# Mutating an antibody Fv against an ArsR family regulator

The target was an ArsR family transcriptional regulator from Alteromonadales: MLKIQANDSNVMDIFKALADANRRKVIEALYEEDGLSIKQLTHGSTISRQAMTKHLNILIRSKIVTAEFSGKERVHKLNPKAVKVLFDWLAPFAQQWDVRLERLAQQLGEKE

The starting Fv (heavy and light residues prefixed H: and L:, target residues unprefixed, each chain numbered sequentially): VH: QITLKESGPTLVKPTQTLTLTCTVSGFSLTDSFVHWIRQPPGKALEWLGVIDDEDEKTYNAAFMSRLTITKDNSKNQVVLTMNNMDPVDTATYYCARQEIHLNRFDYWGQGTLVTVSS VL: DIQMTQSPSSLSASVGDRVTITCKASQDILILLAWYQQKPGKAPKLLIYQESKRATGVPDRFSGSGYGTDFTFTISSLQPEDIATYFCQQGSSDTWTFGQGTKLEIK

The predicted pose of the binder on its target:
């Protein structure tokens, strides 16, 4: 059975979404307070409303951000599952560095 | 019912200033962005600029030296001013709405053909 | 500016045929692509946005797909009223740009 995924490159989509400083600032804002509208996000930002619309829709497609309507306003929340995907991809590299430092400490402490 | 309608002169002489008015109905200019887009005869659409819900403007760099977009929320009007018109500016001019959350033009005016000739 | 290149420039098909039009962006635009239908003397009409979402009231025979730089627009079963020019539009940059259009005719 062929399993068709709309996003086989889920890690790649997340990397592309994070490649913009303004999108990273949106993520930071939603980490501090979720449920923010586009107007609230723009208020704390140096970019235009039109640019914010583009950034939010990119973040929603990559699933880093989820959105729902509260009345007429669309509100946005950070999706920690998507962030965890990126984190899990990075974690082995950080752990490998810790192993290298531990080996160095052993070498300095061992005789022979 | 959401509508947009362009009005203004249909004939302009070279070097003159074009002023077009987009009159909107069925939505508030404080909840949407309005774009100006033109289409030269037989050619592709060209985006000119946008005015957002808080009156901030963004212009196509190719036109920004001679292009001004303003709006009056109480009159439901968005105004395009383009200086120093040239025969190559002959086109159908449209205004179009962008709902604040989506990256597309969901409602367009019928367009007005502006001819620039001596 | 992000250039949008459509293929083909024109095509002729029979009622009931499956029609496919492609649009290629000069830079990665992720999902920020829309498709419009324009009949002679009329304003464009939005059909598809965010590469695959149908606008309200658009028949199911119209669909879109793609990601990044390569996008496809499909009419699954061509109808006589579908005679028009179709074009794509990117909304990824500060400048909005359109494809040159594909003129669709019925044989």
């Amino acid at each position: 059975m062929l399993k068709i995924q709309a996003n086989d490159s889920n890690v790649m989509d997340i990397f592309k979404a994070l490649a913009d400083a303004n999108r990273r600032k949106v993520i930071e804002a939603l980490y501090e307070e979720d449920g923010l509208s586009i107007k609230q996000l723009t208020h704390g930002s140096t970019i235009s409303r039109q640019a914010m619309t583009k950034h939010l829709n990119i973040l929603i497609r990559s699933k880093i951000v989820t959105a729902e309507f509260s009345g007429k306003e669309r509100v946005h929340k950070l999706n920690p599952k998507a962030v965890k995907v990126l984190f899990d991809w990075l974690a082995p590299f950080a752990q490998q560095w810790d192993v290298r430092l531990e080996r160095l400490a052993q070498q300095l402490g061992e005789k022979e | 019912q959401i509508t947009l309608k362009e009005s203004g002169p249909t004939l302009v002489k070279p070097t003159q200033t074009l002023t077009l008015t987009c009159t909107v109905s069925g939505f508030s200019l404080t909840d949407s962005f309005v774009h100006w887009i033109r289409q030269p005869p037989g050619k592709a659409l060209e985006w000119l600029g946008v005015i957002d819900d808080e009156d901030e403007k963004t212009y196509n760099a190719a036109f920004m030296s001679r292009l001004t977009i303003t709006k009056d929320n109480s009159k439901n009007q968005v105004v395009l001013t383009m200086n120093n018109m040239d025969p190559v500016d002959t086109a159908t001019y449209y205004c179009a709405r962008q709902e604040i959350h989506l990256n597309r033009f969901d409602y367009w005016g019928q367009g007005t053909l502006v001819t620039v000739s001596s | 500016d992000i250039q949008m290149t459509q293929s083909p420039s024109s095509l002729s098909a029979s009622v009931g045929d499956r029609v496919t039009i492609t649009c290629k962006a000069s830079q990665d635009i992720l999902i920020l692509l829309a498709w419009y239908q324009q009949k002679p003397g009329k304003a464009p009409k939005l059909l598809i946005y965010q590469e695959s979402k149908r606008a309200t009231g658009v028949p199911d025979r119209f669909s879109g797909s793609g990601y990044g730089t390569d996008f496809t627009f499909t009419i699954s079963s061509l109808q006589p009223e579908d005679i028009a020019t179709y074009f794509c539009q990117q909304g990824s940059s500060d400048t909005w740009t359109f494809g040159q259009g594909t003129k669709l005719e019925i044989k």

All structures and changes in binding were predicted by computation, and none was checked by experiment.

## Step 1: H:N103H and L:E51W

H:Asn103 in CDR-H3 lay against Lys54 and hydrogen-bonded to Asn57, while L:Glu51 in CDR-L2 formed a salt bridge with Arg61. Predicted binding was far weaker, and the complex could not be modelled reliably. Lost polar pairings or added bulk at either site could have been responsible.

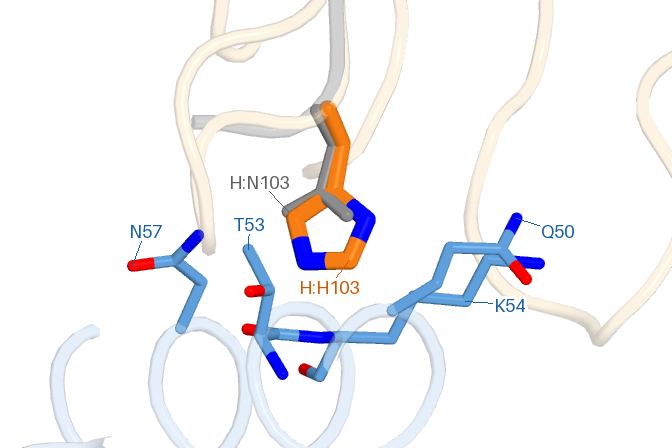
H:N103H laid onto the earlier pose near Lys54 and Asn57, with the old side chain gray, the new one orange and target residues blue. These views use one predicted model apiece and draw its polar contacts as dashes; the text goes by what most predictions agree on, which may be fewer bonds.

## Step 2: H:D53A

H:Asp53 in CDR-H2 rested on Arg49 and formed a salt bridge with it. Alanine came out far behind in the prediction, with no dependable binding pose. Removing the carboxylate probably cost an important charge pair.

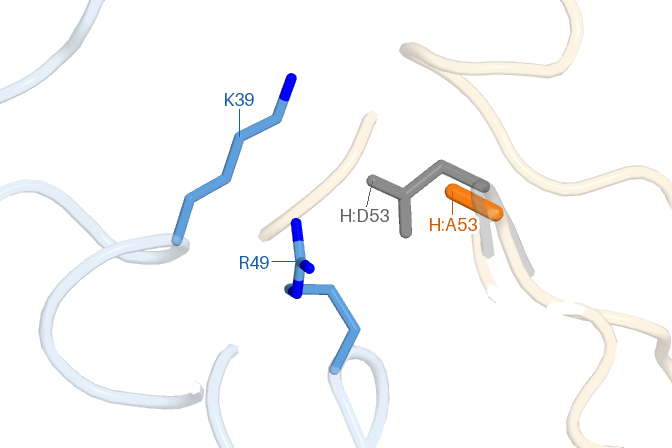
H:D53A laid onto the earlier pose, beside Lys39 and Arg49.

## Step 3: H:H101N

H:His101 in CDR-H3 leaned on Arg74 and made a backbone hydrogen bond to Asn57. Asparagine was predicted to be helpful, giving the best design so far. It kept both contacts and added backbone and side-chain hydrogen bonds to Arg74, which a compact amide may suit better than a ring. Elsewhere, H:Ile100 reached Lys39 and L:Trp96 loosened from Gln50.

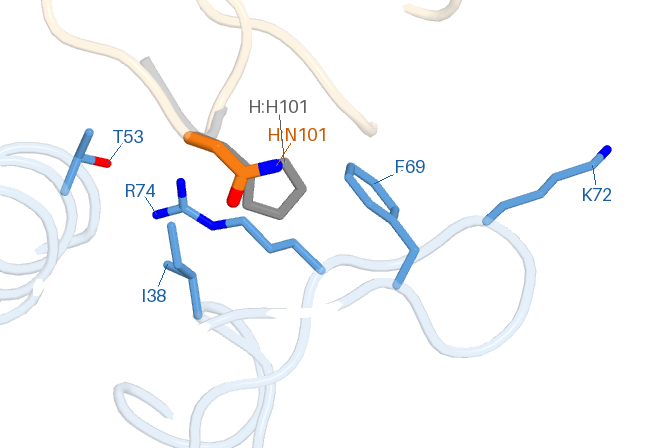
H:H101N with Ile38, Thr53 and Arg74.

## Step 4: H:T30K and L:S92W

H:Thr30 in CDR-H1 and L:Ser92 in CDR-L3 made backbone hydrogen bonds to Lys39 and Lys54, respectively. The variant was far inferior by the score, and its placement was uncertain. The new lysine may have repelled Lys39, or the tryptophan may have crowded Lys54.

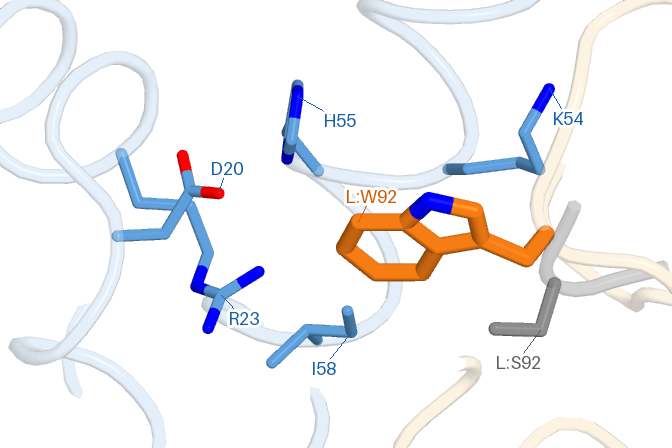
L:S92W with Arg23, Lys54 and Ile58.

## Step 5: L:S92G and L:W96F

In CDR-L3, L:Ser92 held Lys54 through a backbone hydrogen bond, and L:Trp96 only grazed Gln50. The pair came out ahead in the prediction, and both were carried forward. L:Phe96 settled against Gln50, while L:Gly92 kept little contact with Lys54. L:Gln50 gained a hydrogen bond to Asn57, and H:Gln98 lost one to the target's Gln50. A better-fitting ring or a more flexible loop could explain the gain, but their effects were not separated.

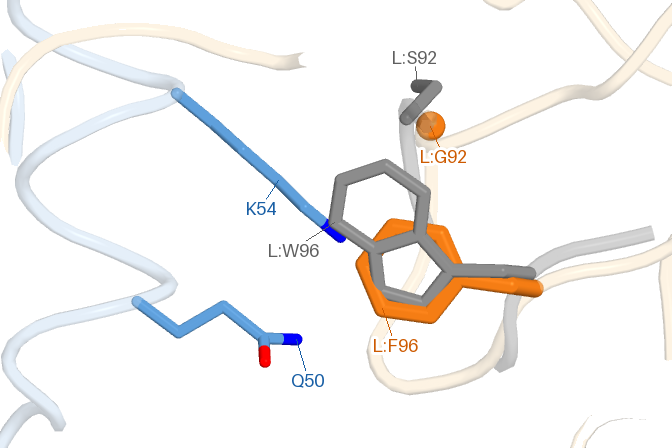
L:W96F and L:S92G with Gln50 and Lys54.

## Step 6: H:N101L

H:Asn101 lay against Arg74 and made backbone hydrogen bonds to it and Asn57. Leucine made predicted binding far weaker and left no reliable pose. Since leucine is not much larger, lost polarity was the likelier cause.

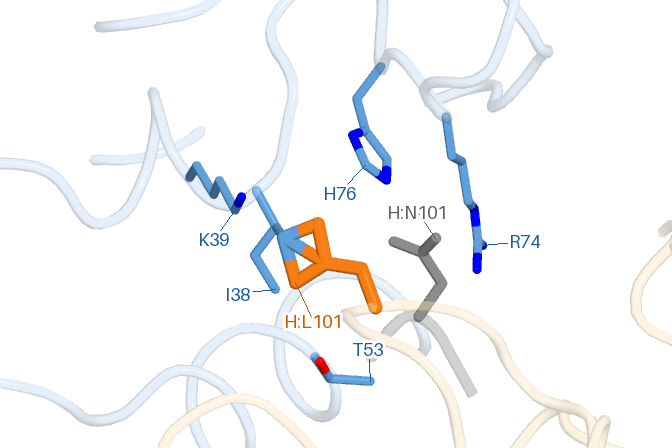
H:N101L with Ile38, Thr53 and Arg74.

## Step 7: H:N101V

Valine replaced the same asparagine next to Asn57 and Arg74. It was predicted to be very harmful, and the interface could not be defined. Together with leucine, this suggested that the site prefers a polar side chain, even where its hydrogen bonds use the backbone.

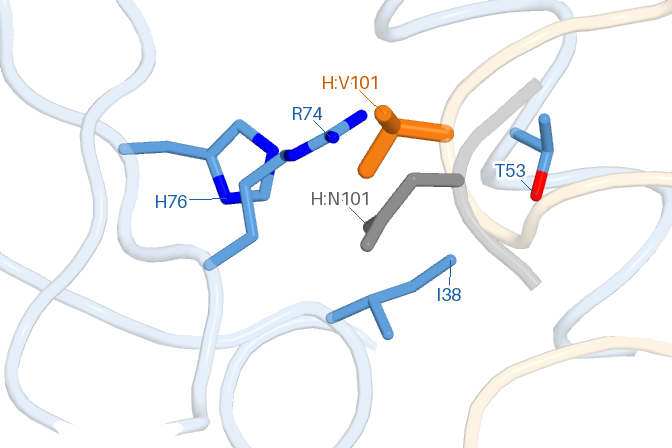
H:N101V with Thr53, Arg74 and His76.

## Step 8: H:I100T

H:Ile100 in CDR-H3 nestled among Ile38, Lys39 and Arg49, with a backbone hydrogen bond to Thr53. Threonine fell far behind in the prediction, without a trustworthy pose. Smaller and more polar, it probably covered less of Ile38 and the hydrocarbon stems of the two basic residues.

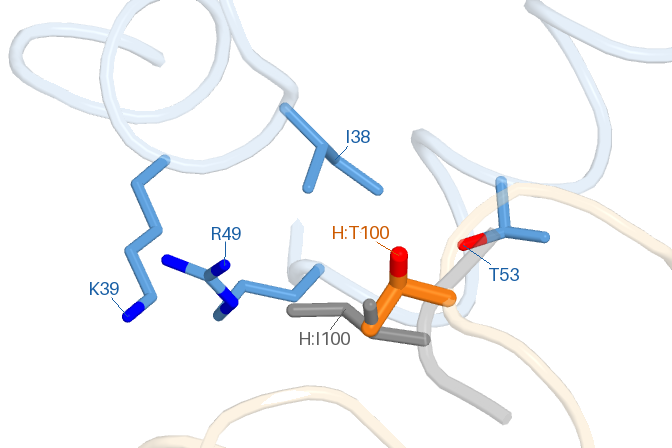
H:I100T with Ile38, Lys39, Arg49 and Thr53.

## Step 9: L:I31G

L:Ile31 in CDR-L1 pressed against Arg61. With glycine, predicted binding was far stronger, and this became the best design so far. L:Gly31 hardly reached Arg61, but H:Val50 now met Gln50, H:Asp52 hydrogen-bonded to the Arg49 backbone, and framework L:Tyr67 traded contact with Lys16 for a hydrogen bond to Asp13. L:Gln50 lost its bond to Asn57. Changes across both chains suggested that removing the side chain let the whole Fv seat better.

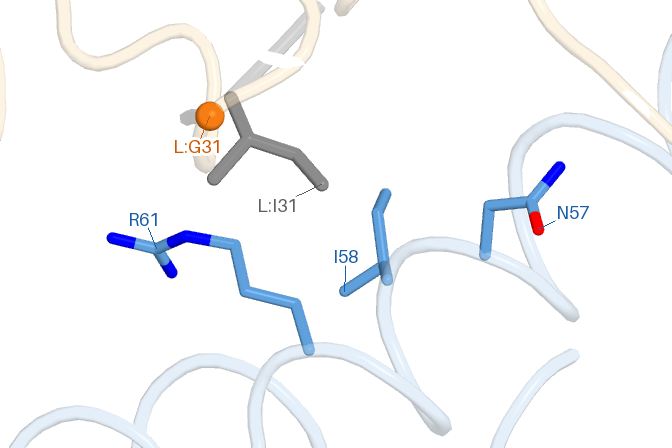
L:I31G with Asn57, Ile58 and Arg61.

## Step 10: H:V50Q

H:Val50 in CDR-H2 touched the target's Gln50. Glutamine was predicted to be harmless but no better, so valine stayed. The amide kept that contact and added a hydrogen bond, and L:Gln50 regained its bond to Asn57. However, H:Asp52 lost its hydrogen bond to Arg49 and H:Glu54 its packing there, so gains and losses may have cancelled.

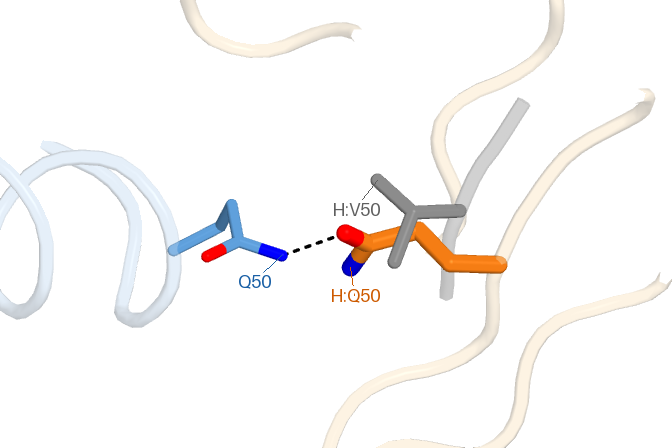
H:V50Q with the target's Gln50.

## Step 11: H:F33R and L:Q50H

H:Phe33 in CDR-H1 lay across Arg49 and Gln50, while L:Gln50 in CDR-L2 just brushed Asn57. The variant was far inferior by the score and could not be placed with confidence. An arginine beside Arg49 would invite repulsion, though the histidine may also have contributed.

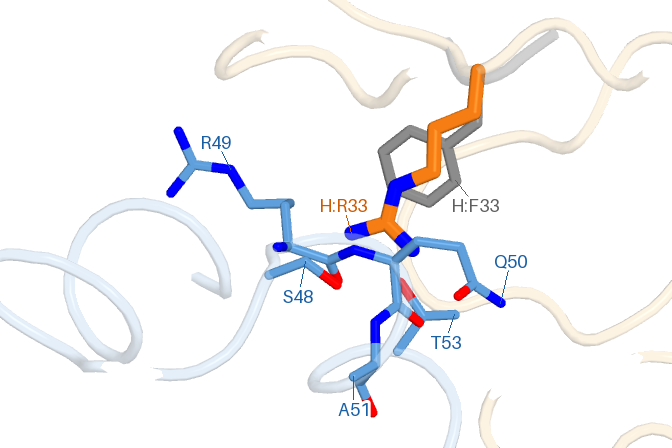
H:F33R laid onto the earlier pose, near Arg49 and Gln50.

## Step 12: H:T30R and H:D53Y

H:Thr30 now only skimmed Lys39, whereas H:Asp53 still held its salt bridge with Arg49. Predicted binding was far weaker. H:Arg30 found no steady partner, and H:Tyr53 made only glancing contact with Ile38, Lys39 and Arg49. New salt bridges, from H:Asp52 to Arg49 and H:Glu54 to Lys39, did not compensate. Losing the aspartate was a plausible cause, given step 2, but the arginine's share was unknown.

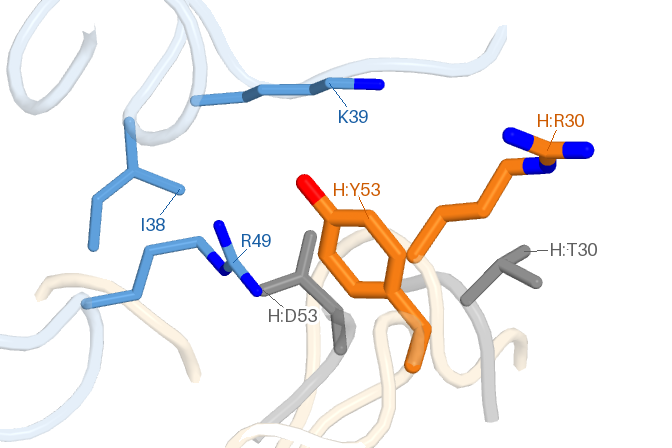
H:D53Y and H:T30R near Ile38, Lys39 and Arg49, with the old binder laid onto the new pose.

## Step 13: H:F33R and L:F96W

Both phenylalanines contacted Gln50, and H:Phe33 also covered Arg49. The pair was predicted to be very harmful, leaving no reliable pose. Earlier designs had accommodated L:Trp96, so suspicion again fell on H:Arg33, although it was never tried alone.

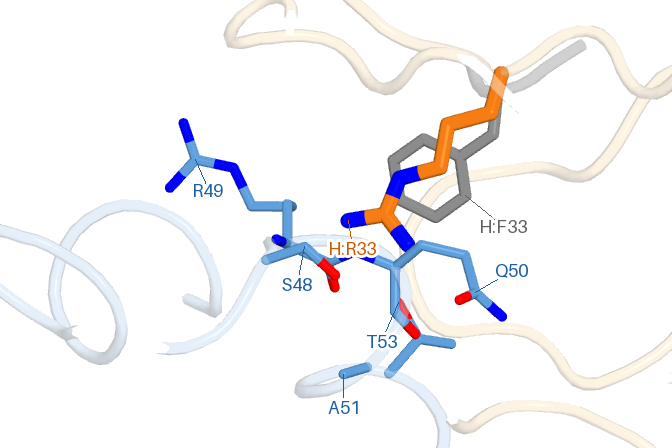
H:F33R laid onto the earlier pose, beside Ser48, Arg49 and Gln50.

## Step 14: H:Q98T and H:L102Q

In CDR-H3, H:Gln98 lightly touched Gln50 and Thr53, and H:Leu102 grazed Thr53, Asn57 and Arg74. The variant came out behind in the prediction. H:Thr98 had no stable contact, H:Gln102 hydrogen-bonded to Asn57, and H:Asp31 and H:Glu99 gained salt bridges to Arg74. These gains were perhaps outweighed as H:Phe33 slipped from Gln50, H:Ile100 left Lys39 and H:Asp52 lost its hydrogen bond to Arg49.

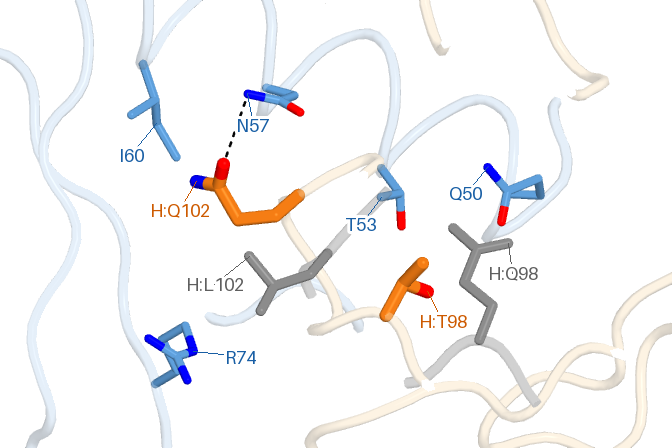
H:L102Q and H:Q98T with Gln50, Thr53, Asn57 and Arg74.

## Step 15: H:D53Q

A neutral amide replaced H:Asp53, a salt-bridge partner of Arg49. Predicted binding was weaker. Glutamine scarcely reached Arg49, and H:Ile100 also lost its packing there. As with alanine and tyrosine, the likely deficit was a short, negatively charged side chain.

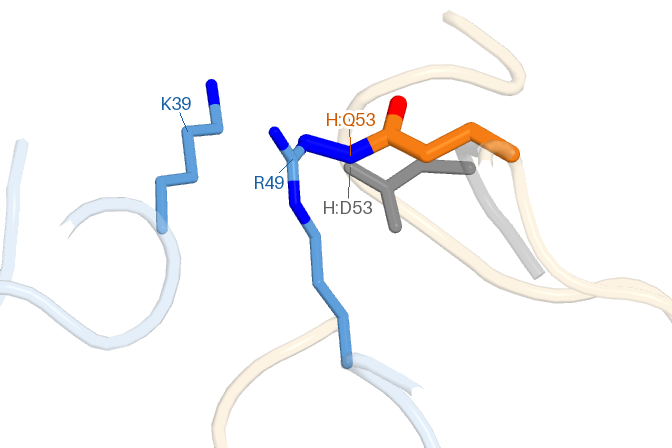
H:D53Q with Lys39 and Arg49.

## Step 16: L:L30D

L:Leu30 in CDR-L1 sat against Lys16 and Ile58. Aspartate was far inferior by the score. It kept contact with Ile58 but did not pair with Lys16, and L:Tyr67 lost its hold on Asp13. This patch apparently favored hydrophobic cover despite the nearby lysine.

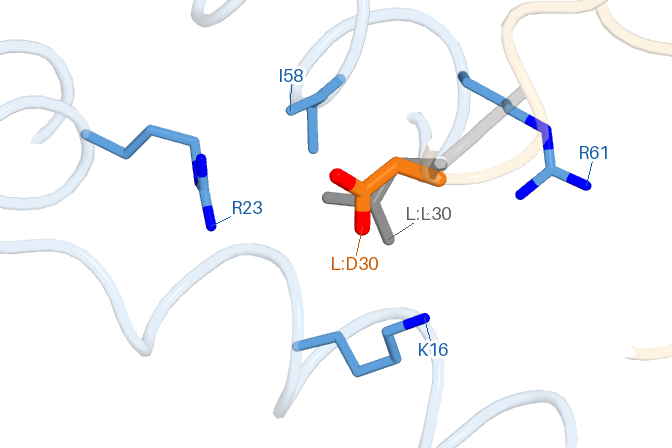
L:L30D with Lys16, Arg23, Ile58 and Arg61.

## Step 17: L:S93P

L:Ser93 in CDR-L3 made only faint contact with Lys54. Proline was predicted to be harmful. It brushed Gln50, Ala51 and Lys54, while CDR-H2 lost contacts with Arg49 and Gln50. A stiffer loop may have shifted how the Fv sat.

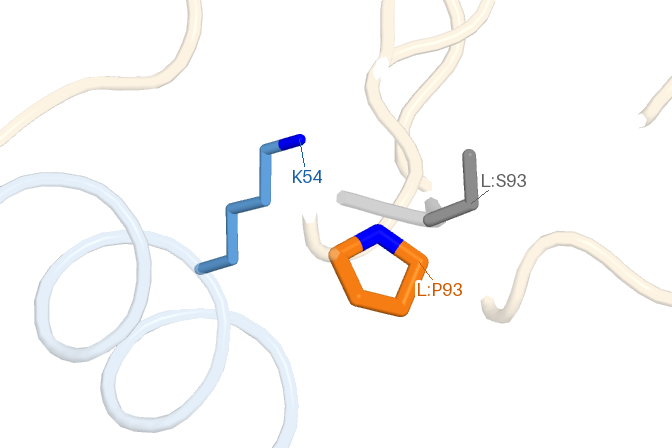
L:S93P with Lys54.

## The final design and what the predictions favored

The best design overall came from step 9. It carried H:H101N, L:I31G, L:S92G and L:W96F, and its predicted binding was far stronger than that of the starting Fv.

Final sequence: VH: QITLKESGPTLVKPTQTLTLTCTVSGFSLTDSFVHWIRQPPGKALEWLGVIDDEDEKTYNAAFMSRLTITKDNSKNQVVLTMNNMDPVDTATYYCARQEINLNRFDYWGQGTLVTVSS VL: DIQMTQSPSSLSASVGDRVTITCKASQDILGLLAWYQQKPGKAPKLLIYQESKRATGVPDRFSGSGYGTDFTFTISSLQPEDIATYFCQQGGSDTFTFGQGTKLEIK

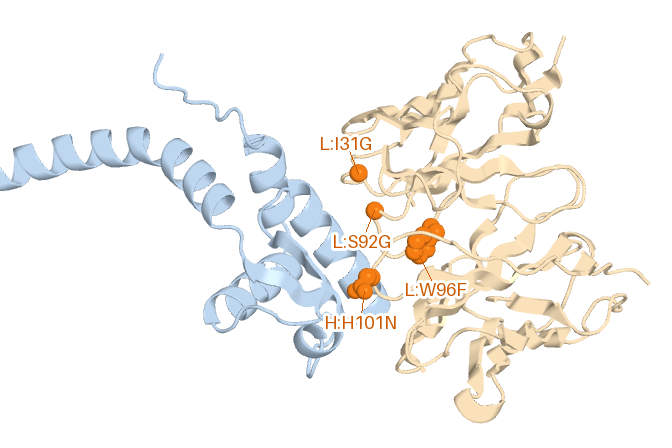
The final complex, with the target pale blue, the binder pale orange and side chains that differ from the start as orange spheres.

The predictions favored acidic partners for this largely basic, helical surface: H:Asp53 and H:Glu54 for Arg49, H:Asp31 for Lys39, L:Asp28 for Lys16, L:Glu51 for Arg61 and L:Asp94 for Lys54. Of these, only H:Asp53 was tested alone.

Between the charges, they favored hydrophobic side chains at H:Ile100 and L:Leu30, with the rings of H:Phe33 and L:Phe96 against Gln50, though the evidence for the rings came from paired mutations. A small polar residue, H:Asn101, suited Arg74, and glycine was preferred to isoleucine at L:31 beside Arg61.

The predictions argued against neutralizing H:Asp53, making H:Ile100 or L:Leu30 polar, making H:Asn101 aliphatic, replacing L:Ser93 with proline and, less certainly, adding positive charge near Lys39 and Arg49. Extra hydrogen bonds or salt bridges brought no predicted benefit when existing contacts with Arg49 were lost in exchange.